The target, a bacterial YwbE family protein: MYLPGTRIEVKVKIDLPANEKIEPGTKGTVLSTVKKMVGIAYKIKLDDDREVDIHIVIMKNQTEIIED

The starting binder, a nanobody: EVQLVESGGRLVRTGGSLRLSCAASGFTFSNSVIGWFRQAPGKEREVVAAIHRNIGFTWHADFVKGRFTISRDNAKNTVYLQMNSLKPEDTAVYYCAAGHFLDFEFPDLYWGQGTQVTVSS

Modelled complex:
């Protein structure tokens, strides 16, 4: 689905643990897949230097693949 | 403060059905998930099913193979586990637990007290 190196842009705000968030417009790069207790996530290196695991459901609904 | 109270566990016969309830309160974070877990004697606690409080996400472990269905009633702040076609290996203490969707892992979960389900031959 999302290969390593795929570029993505967040289109809908993503709420993170500890009351953190990823604002729309934030871009990132897919690093790998990560198996989680309830499904699959992608490890993403955001352009603001954060590394986050984003569940596949959120990837599909709240991000878009981009060419930049 | 997050509080989770399970109910509905009891003795049932093989092939029977049972619905468990998890009354949940005190949630102050967004993007939350409620899951059902079970622990049989001498075994590790394992995830059975999970549901997101707001979006249309549900998840079920392969070993329940369409026999169990998780659901929610937001008006009652309650999550359910409908268990059908019960087998003796489903005998366990069933727990509900809450956590953040993007950090739904054992160290970060809030747990209820558990409810005993016993399936007889």
């Amino acid at each position: 689905m999302y290969l390593p190196g795929t570029r993505i842009e967040v289109k809908v705000k993503i709420d993170l643990p500890a009351n953190e968030k990823i604002e729309p417009g934030t871009k990132g790069t897919v690093l790998s897949t990560v198996k989680k207790m309830v499904g699959i996530a992608y490890k993403i290196k955001l352009d603001d230097d954060r590394e986050v695991d984003i569940h596949i459901v959120i990837m599909k609904n709240q991000t878009e693949i981009i060419e930049d | 403060e997050v509080q989770l109270v399970e109910s509905g566990g009891r003795l049932v016969r093989t092939g029977g059905s049972l619905r468990l309830s998890c009354a949940a309160s005190g949630f102050t974070f967004s993007n939350s998930v409620i899951g059902w877990f079970r622990q049989a004697p001498g075994k590790e606690r394992e995830v059975v099913a999970a549901i997101h409080r707001n979006i249309g996400f549900t998840w079920h472990a392969d070993f329940v193979k369409g026999r169990f269905t998780i659901s929610r009633d937001n008006a009652k702040n309650t999550v359910y586990l409908q268990m059908n076609s019960l087998k003796p290996e489903d005998t366990a203490v069933y727990y509900c637990a809450a956590g953040h969707f993007l950090d739904f892992e054992f160290p970060d979960l809030y747990w209820g007290q558990g409810t005993q389900v016993t399936v007889s031959s």

The site comprises a target loop (Met37 to Gly39), strand segments (Asp15 to Pro17, Asp53 to His55) and helical residues (Ile56 to Ile58, Asn61, Gln62). Numbering runs sequentially along each chain, and every swap is in the binder. All structures and changes in binding here are computed, not measured.

Binder Phe101 and Leu102, in CDR3, rest on target His55 and also touch target Ile58 and Ile54, respectively. How does F101I/L102Q affect complex formation?

It is predicted to be strongly favoured, and this variant becomes the working design. Ile101 keeps both contacts, while Gln102 hydrogen-bonds to the backbone of target Asp53 and His55 and lies against Ile54 and Ile58. CDR1 loses its bonds to target Asp15, and its Asn31 now meets target Ile58 and Gln62. Pairing an amide with the strand's backbone plausibly helps, though neither swap is tested alone.

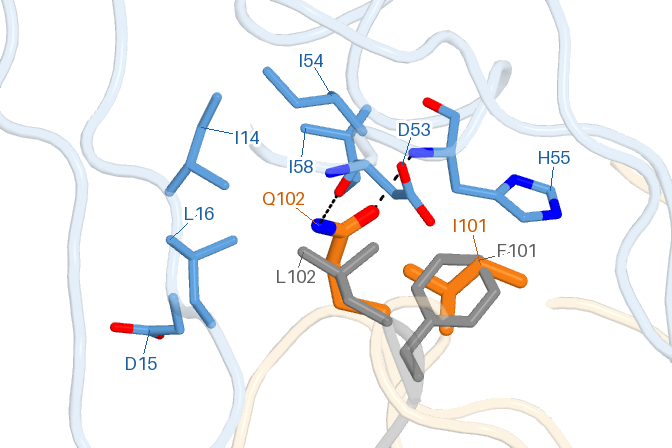
F101I/L102Q near target Asp53, His55 and Ile58, with old side chains gray, new ones orange and target residues blue. The close-ups each come from a single predicted structure, whose polar contacts are dashed; a bond that most other predictions lack is treated as absent in the text.

Binder Ile55 touches target Asn61, binder Trp59 covers target Val38, and binder Ile101 and Gln102 engage target His55. How does I55W/W59S/I101Y/Q102I compare with the working design?

It is predicted to bind far worse. No reliable bound arrangement emerges. Isoleucine cannot make glutamine's side-chain hydrogen bonds, which is one possible cause.

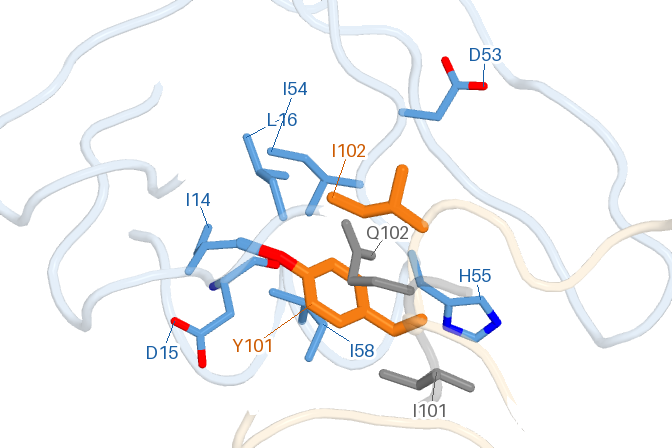
I101Y/Q102I beside target Asp53, Ile54, His55 and Ile58.

Binder Ala50 sits against target Val38, and binder Asp103 against target Pro17. Is A50M/D103G tolerated?

No, much of the predicted affinity is lost. The binder cannot be placed with confidence. Methionine might crowd target Val38, or glycine might loosen CDR3.

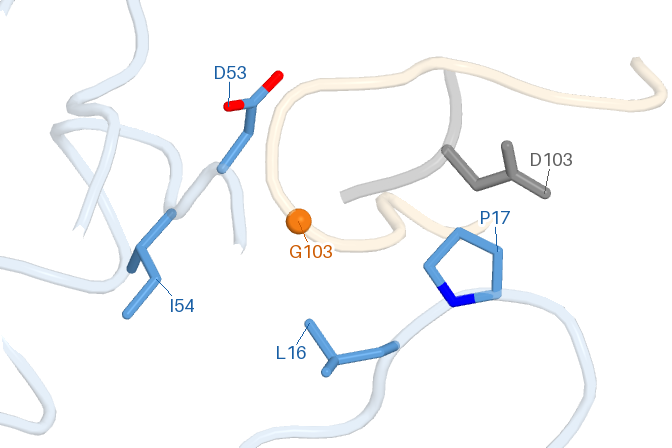
D103G near target Pro17, with the variant laid onto the earlier design's pose.

Binder Ile55 meets target Asn61, and binder Phe57 covers target His55 and Val57. At the target's Met37 loop, binder Phe104 packs closely while Glu105 only grazes. Does I55V/F57M/F104L/E105Y improve, impair or maintain binding?

It likely impairs binding severely. Val55 hardly reaches target Asn61, Met57 loses target His55, Leu104 loses target Met37, and Tyr105 finds no lasting partner. This thinner coverage probably outweighs added contacts with target Val57.

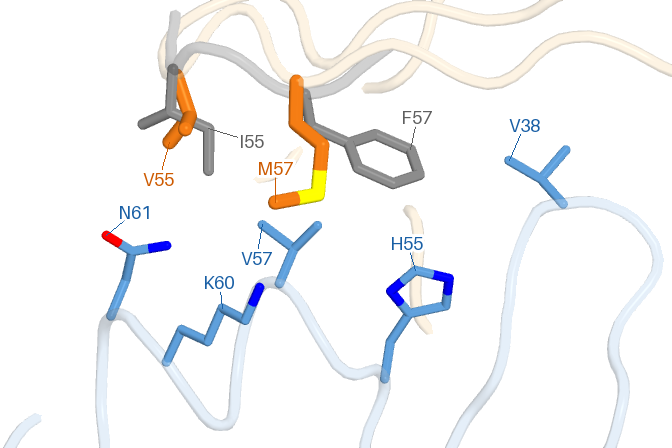
I55V/F57M near target His55, Val57 and Asn61.

Binder Phe57 lies on target His55 and Val57, binder His100 brushes target Asp15, and binder Pro107 has no regular contact. Would F57Y/H100R/P107E hold the target more firmly?

No, far less firmly in the prediction. Tyr57 keeps the same partners, while Arg100 and Glu107 only skim the target. Binder Asn31 loses target Ile58 and binder Gln102 loses target Ile54, suggesting a disturbance beyond the swapped positions.

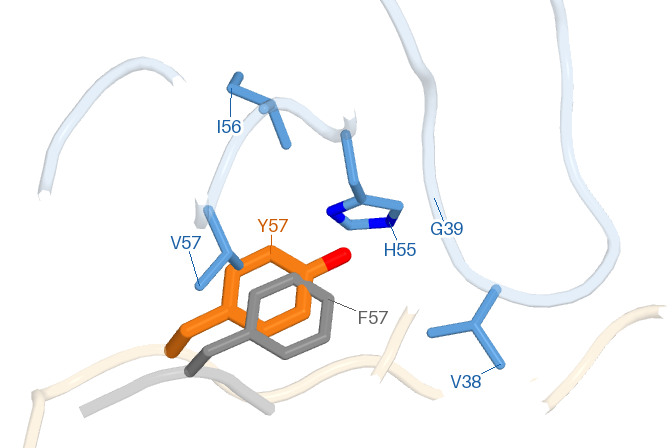
F57Y beside target Val38, His55 and Val57.

Binder Gln102 bonds to the backbone of target Asp53 and His55, and binder Phe104 covers target Met37 and Val38. Would Q102H/F104W be a gain or a loss?

A large predicted loss. Trp104 retains both partners. His102 keeps the bond to target His55 and reaches Leu16 and Pro17, but gives up Asp53 and Ile58. A rigid ring may be unable to bridge the strand as glutamine does.

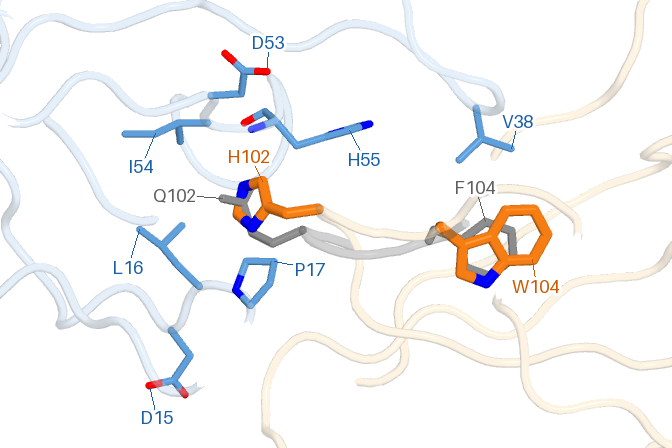
Q102H/F104W among target Pro17, Val38, Asp53 and His55.

Binder Ile55 contacts target Asn61, binder Ile101 meets target His55 and Ile58, and binder Asp103 touches target Pro17. What does I55L/I101Y/D103V do to complex formation?

It is predicted to be strongly disfavoured. The modelled complex is too uncertain to read. Both variants carrying Tyr101 end this way, hinting that its ring is too bulky, although both contain other swaps.

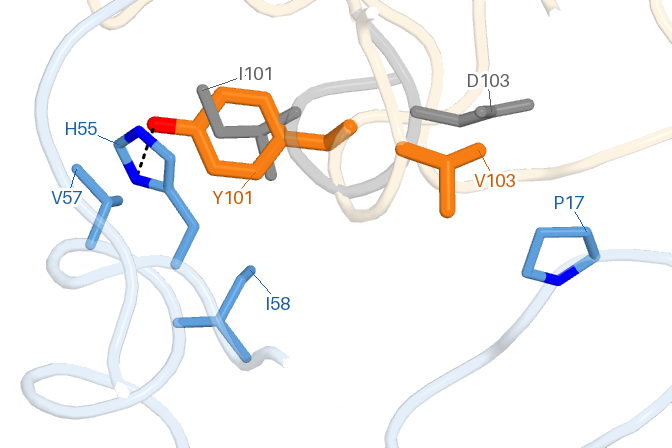
I101Y/D103V near target Pro17, His55 and Ile58.

Binder Ile55 rests on target Asn61 and binder Phe106 on target Met37, while binder Gly56 has no consistent partner. How does I55Y/G56D/F106E compare with the working design?

It is predicted to bind better, and all three swaps are carried forward. Tyr55 spans target Val57, Asn61 and Gln62, hydrogen-bonding to the last. Binder His52 and Ile101 also gain target Val57. Asp56 remains unengaged and Glu106 scarcely reaches target Met37, so fuller coverage of the helical patch is the likeliest explanation.

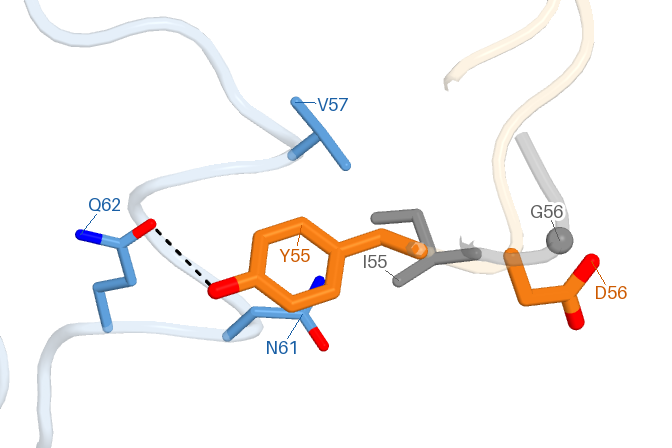
I55Y/G56D beside target Val57, Asn61 and Gln62.

Binder Ile101 nestles against target His55, Val57 and Ile58. Binder Glu105 grazes target Met37, while binder Ser32 and Asp108 lack stable contacts. Is S32V/I101V/E105D/D108N tolerated?

Yes, and predicted affinity even improves, making this the working design. Val101 keeps the same partners, Asp105 still only grazes, and Val32 and Asn108 add none. The contacts do not explain the gain.

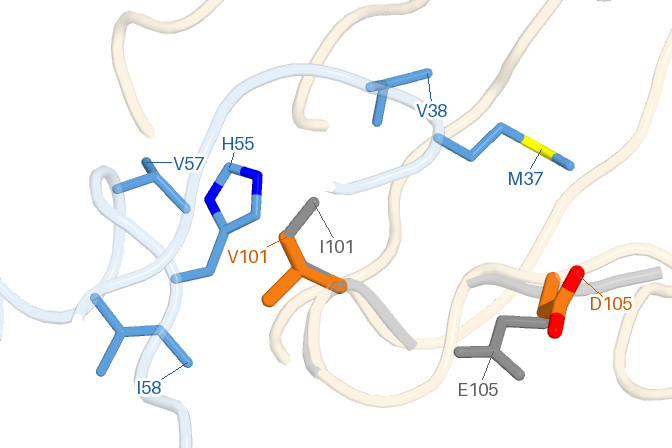
I101V/E105D near target Met37, His55, Val57 and Ile58.

Binder Phe57 covers target His55 and Val57, and binder Phe104 covers target Met37 and Val38. Binder Ser30 and Asp105 brush target Asp15 and Met37, respectively. Does S30N/F57L/F104V/D105S improve, impair or maintain binding?

It likely impairs binding greatly. Leu57 shifts to target Val38, Val104 keeps only target Met37, and Asn30 and Ser105 lose touch. Binder Tyr55 also loses target Gln62. The two phenylalanine rings may help seat the whole interface.

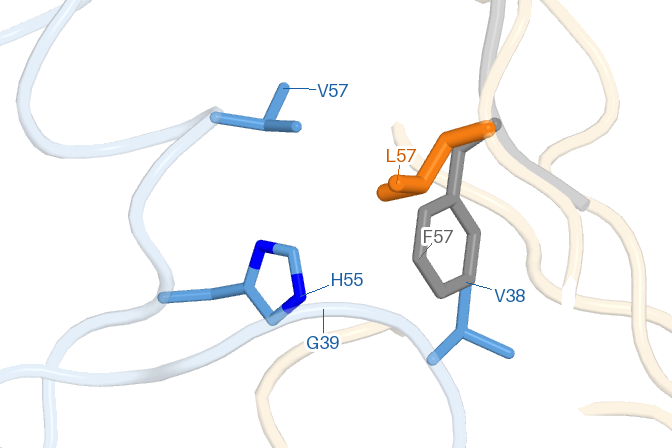
F57L near target Val38, His55 and Val57, with the old binder laid onto the new pose.

Binder Val101 contacts target His55, Val57 and Ile58, while binder Gln102 bridges target Asp53 and His55. Would V101Q/Q102Y give a firmer hold?

No, the modelled hold is far weaker. Gln101 loses target Val57, and Tyr102 lies on target Asp15, Leu16 and Pro17 without either backbone bond. That new packing seems a poor substitute.

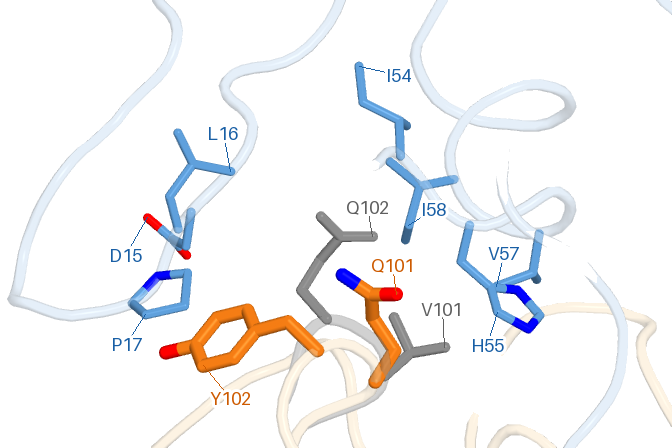
V101Q/Q102Y among target Leu16, Pro17, His55 and Val57.

Binder His100 lightly touches target Asp15, and binder Gln102 engages target Asp53 to His55 and Ile58. Is H100R/Q102N a gain or a loss?

A predicted loss. Arg100 is just as peripheral, while Asn102 keeps only the backbone bond to target His55. Asparagine offers the same amide on a side chain one carbon shorter, so reach probably matters.

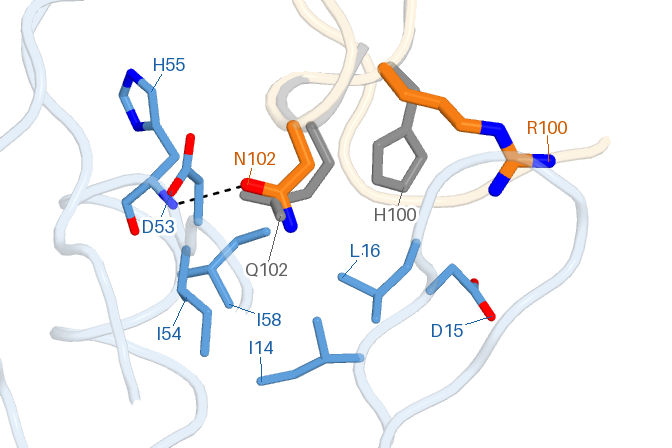
H100R/Q102N near target Asp15, Asp53 and His55.

Binder Val101 sits on target His55, Val57 and Ile58, and binder Asp105 skims target Met37. How does V101S/D105W affect complex formation?

It is predicted to be disfavoured. Ser101 retains only target Ile58, and Trp105 remains marginal despite its size. Serine is probably too small and polar to replace valine here.

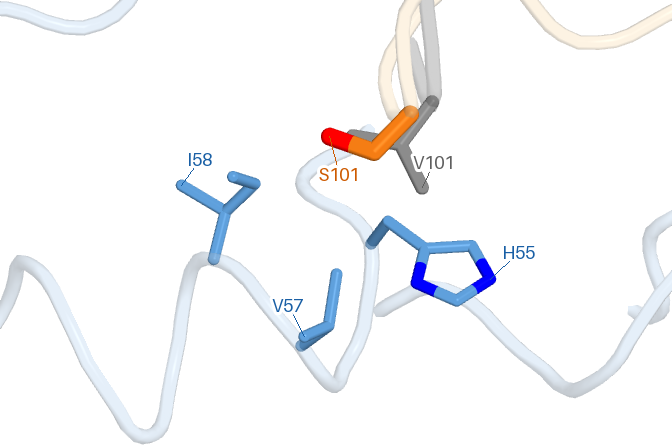
V101S beside target His55, Val57 and Ile58.

Binder Asn31 and Tyr55 hydrogen-bond to target Gln62, while binder His52 and Phe57 lean on target Val57. How does N31Q/H52Y/Y55V/F57L compare with the working design?

It is predicted to bind far worse. Tyr52 adds target His55, but Gln31 and Val55 make only glancing contact and Leu57 disengages. Losing both bonds and much of the helical packing is the likely cost.

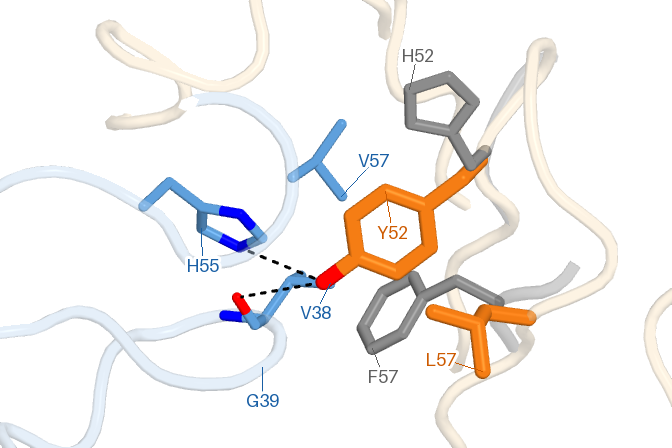
H52Y/F57L near target His55 and Val57, with the old binder laid onto the new pose.

Binder Ala50 adjoins target Val38, and binder Asn31 and Tyr55 share target Gln62. Is N31S/A50R/Y55N tolerated?

No, predicted affinity falls sharply. There is no trustworthy structure to inspect. As with methionine earlier, a long side chain at binder position 50 may not fit, though the other swaps could also be responsible.

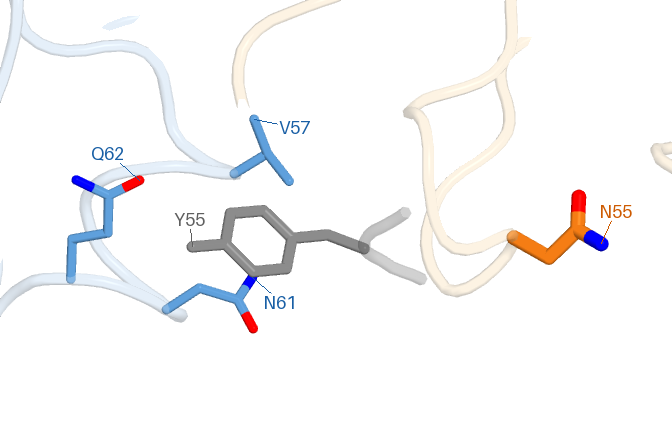
Y55N near target Val57, Asn61 and Gln62, with the variant laid onto the earlier design's pose.

Binder Tyr55 spans target Val57, Asn61 and Gln62, while binder Trp59 and Asp103 touch target Val38 and Pro17, respectively. Does Y55R/W59R/D103E improve, impair or maintain binding?

It likely impairs binding severely. Arg55 loses target Gln62, while Arg59 and Glu103 keep their partners. The missing hydrogen bond and a charge beside the target's nonpolar Val38 may both contribute.

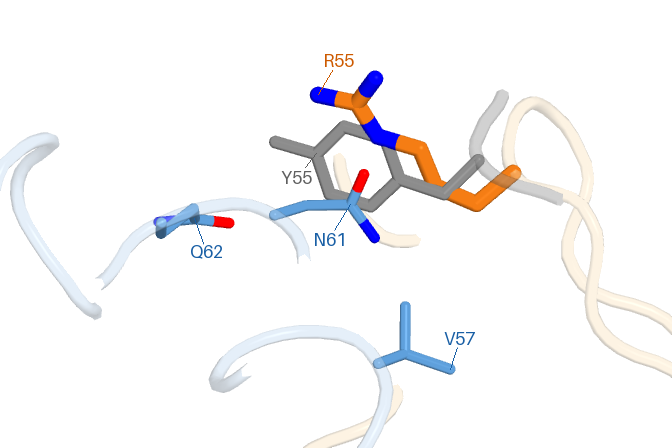
Y55R beside target Val57, Asn61 and Gln62.

The best design overall carries S32V/I55Y/G56D/F101V/L102Q/E105D/F106E/D108N. It is predicted to bind far better than the start, through a confidently modelled interface.

Its sequence: EVQLVESGGRLVRTGGSLRLSCAASGFTFSNVVIGWFRQAPGKEREVVAAIHRNYDFTWHADFVKGRFTISRDNAKNTVYLQMNSLKPEDTAVYYCAAGHVQDFDEPNLYWGQGTQVTVSS

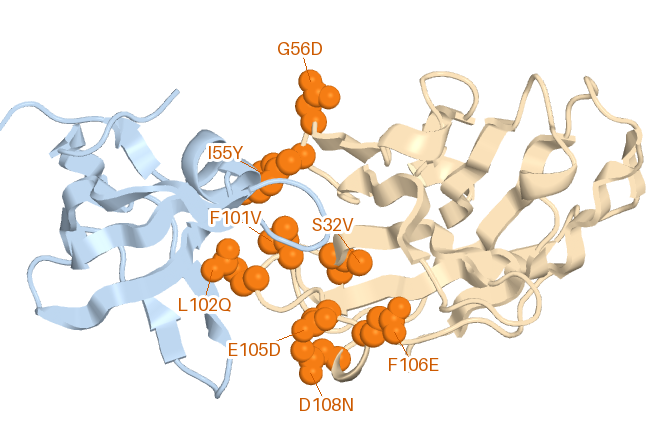
The final complex, with the target pale blue, the binder pale orange and side chains that differ from the start as orange spheres.

Against this target, the predictions favour glutamine at binder position 102, long enough to bond to the backbone of both target Asp53 and His55. Beside it they favour a branched nonpolar residue at 101, valine or isoleucine. The target's helical patch suits binder Tyr55 and Asn31, which bond to target Gln62, with binder His52 and Phe57 covering target Val57. The greasy target pair Met37 and Val38 suits the binder's nonpolar Phe37, Val47, Ala50, Trp59 and Phe104, while binder Asp103 stays against target Pro17.

Because swaps always come in groups, each preference is an inference. On that footing, the predictions argue against bulk at binder position 50, aromatic or polar residues at 101, replacing Gln102 or Tyr55, and removing the aromatic rings at 57, 59 and 104.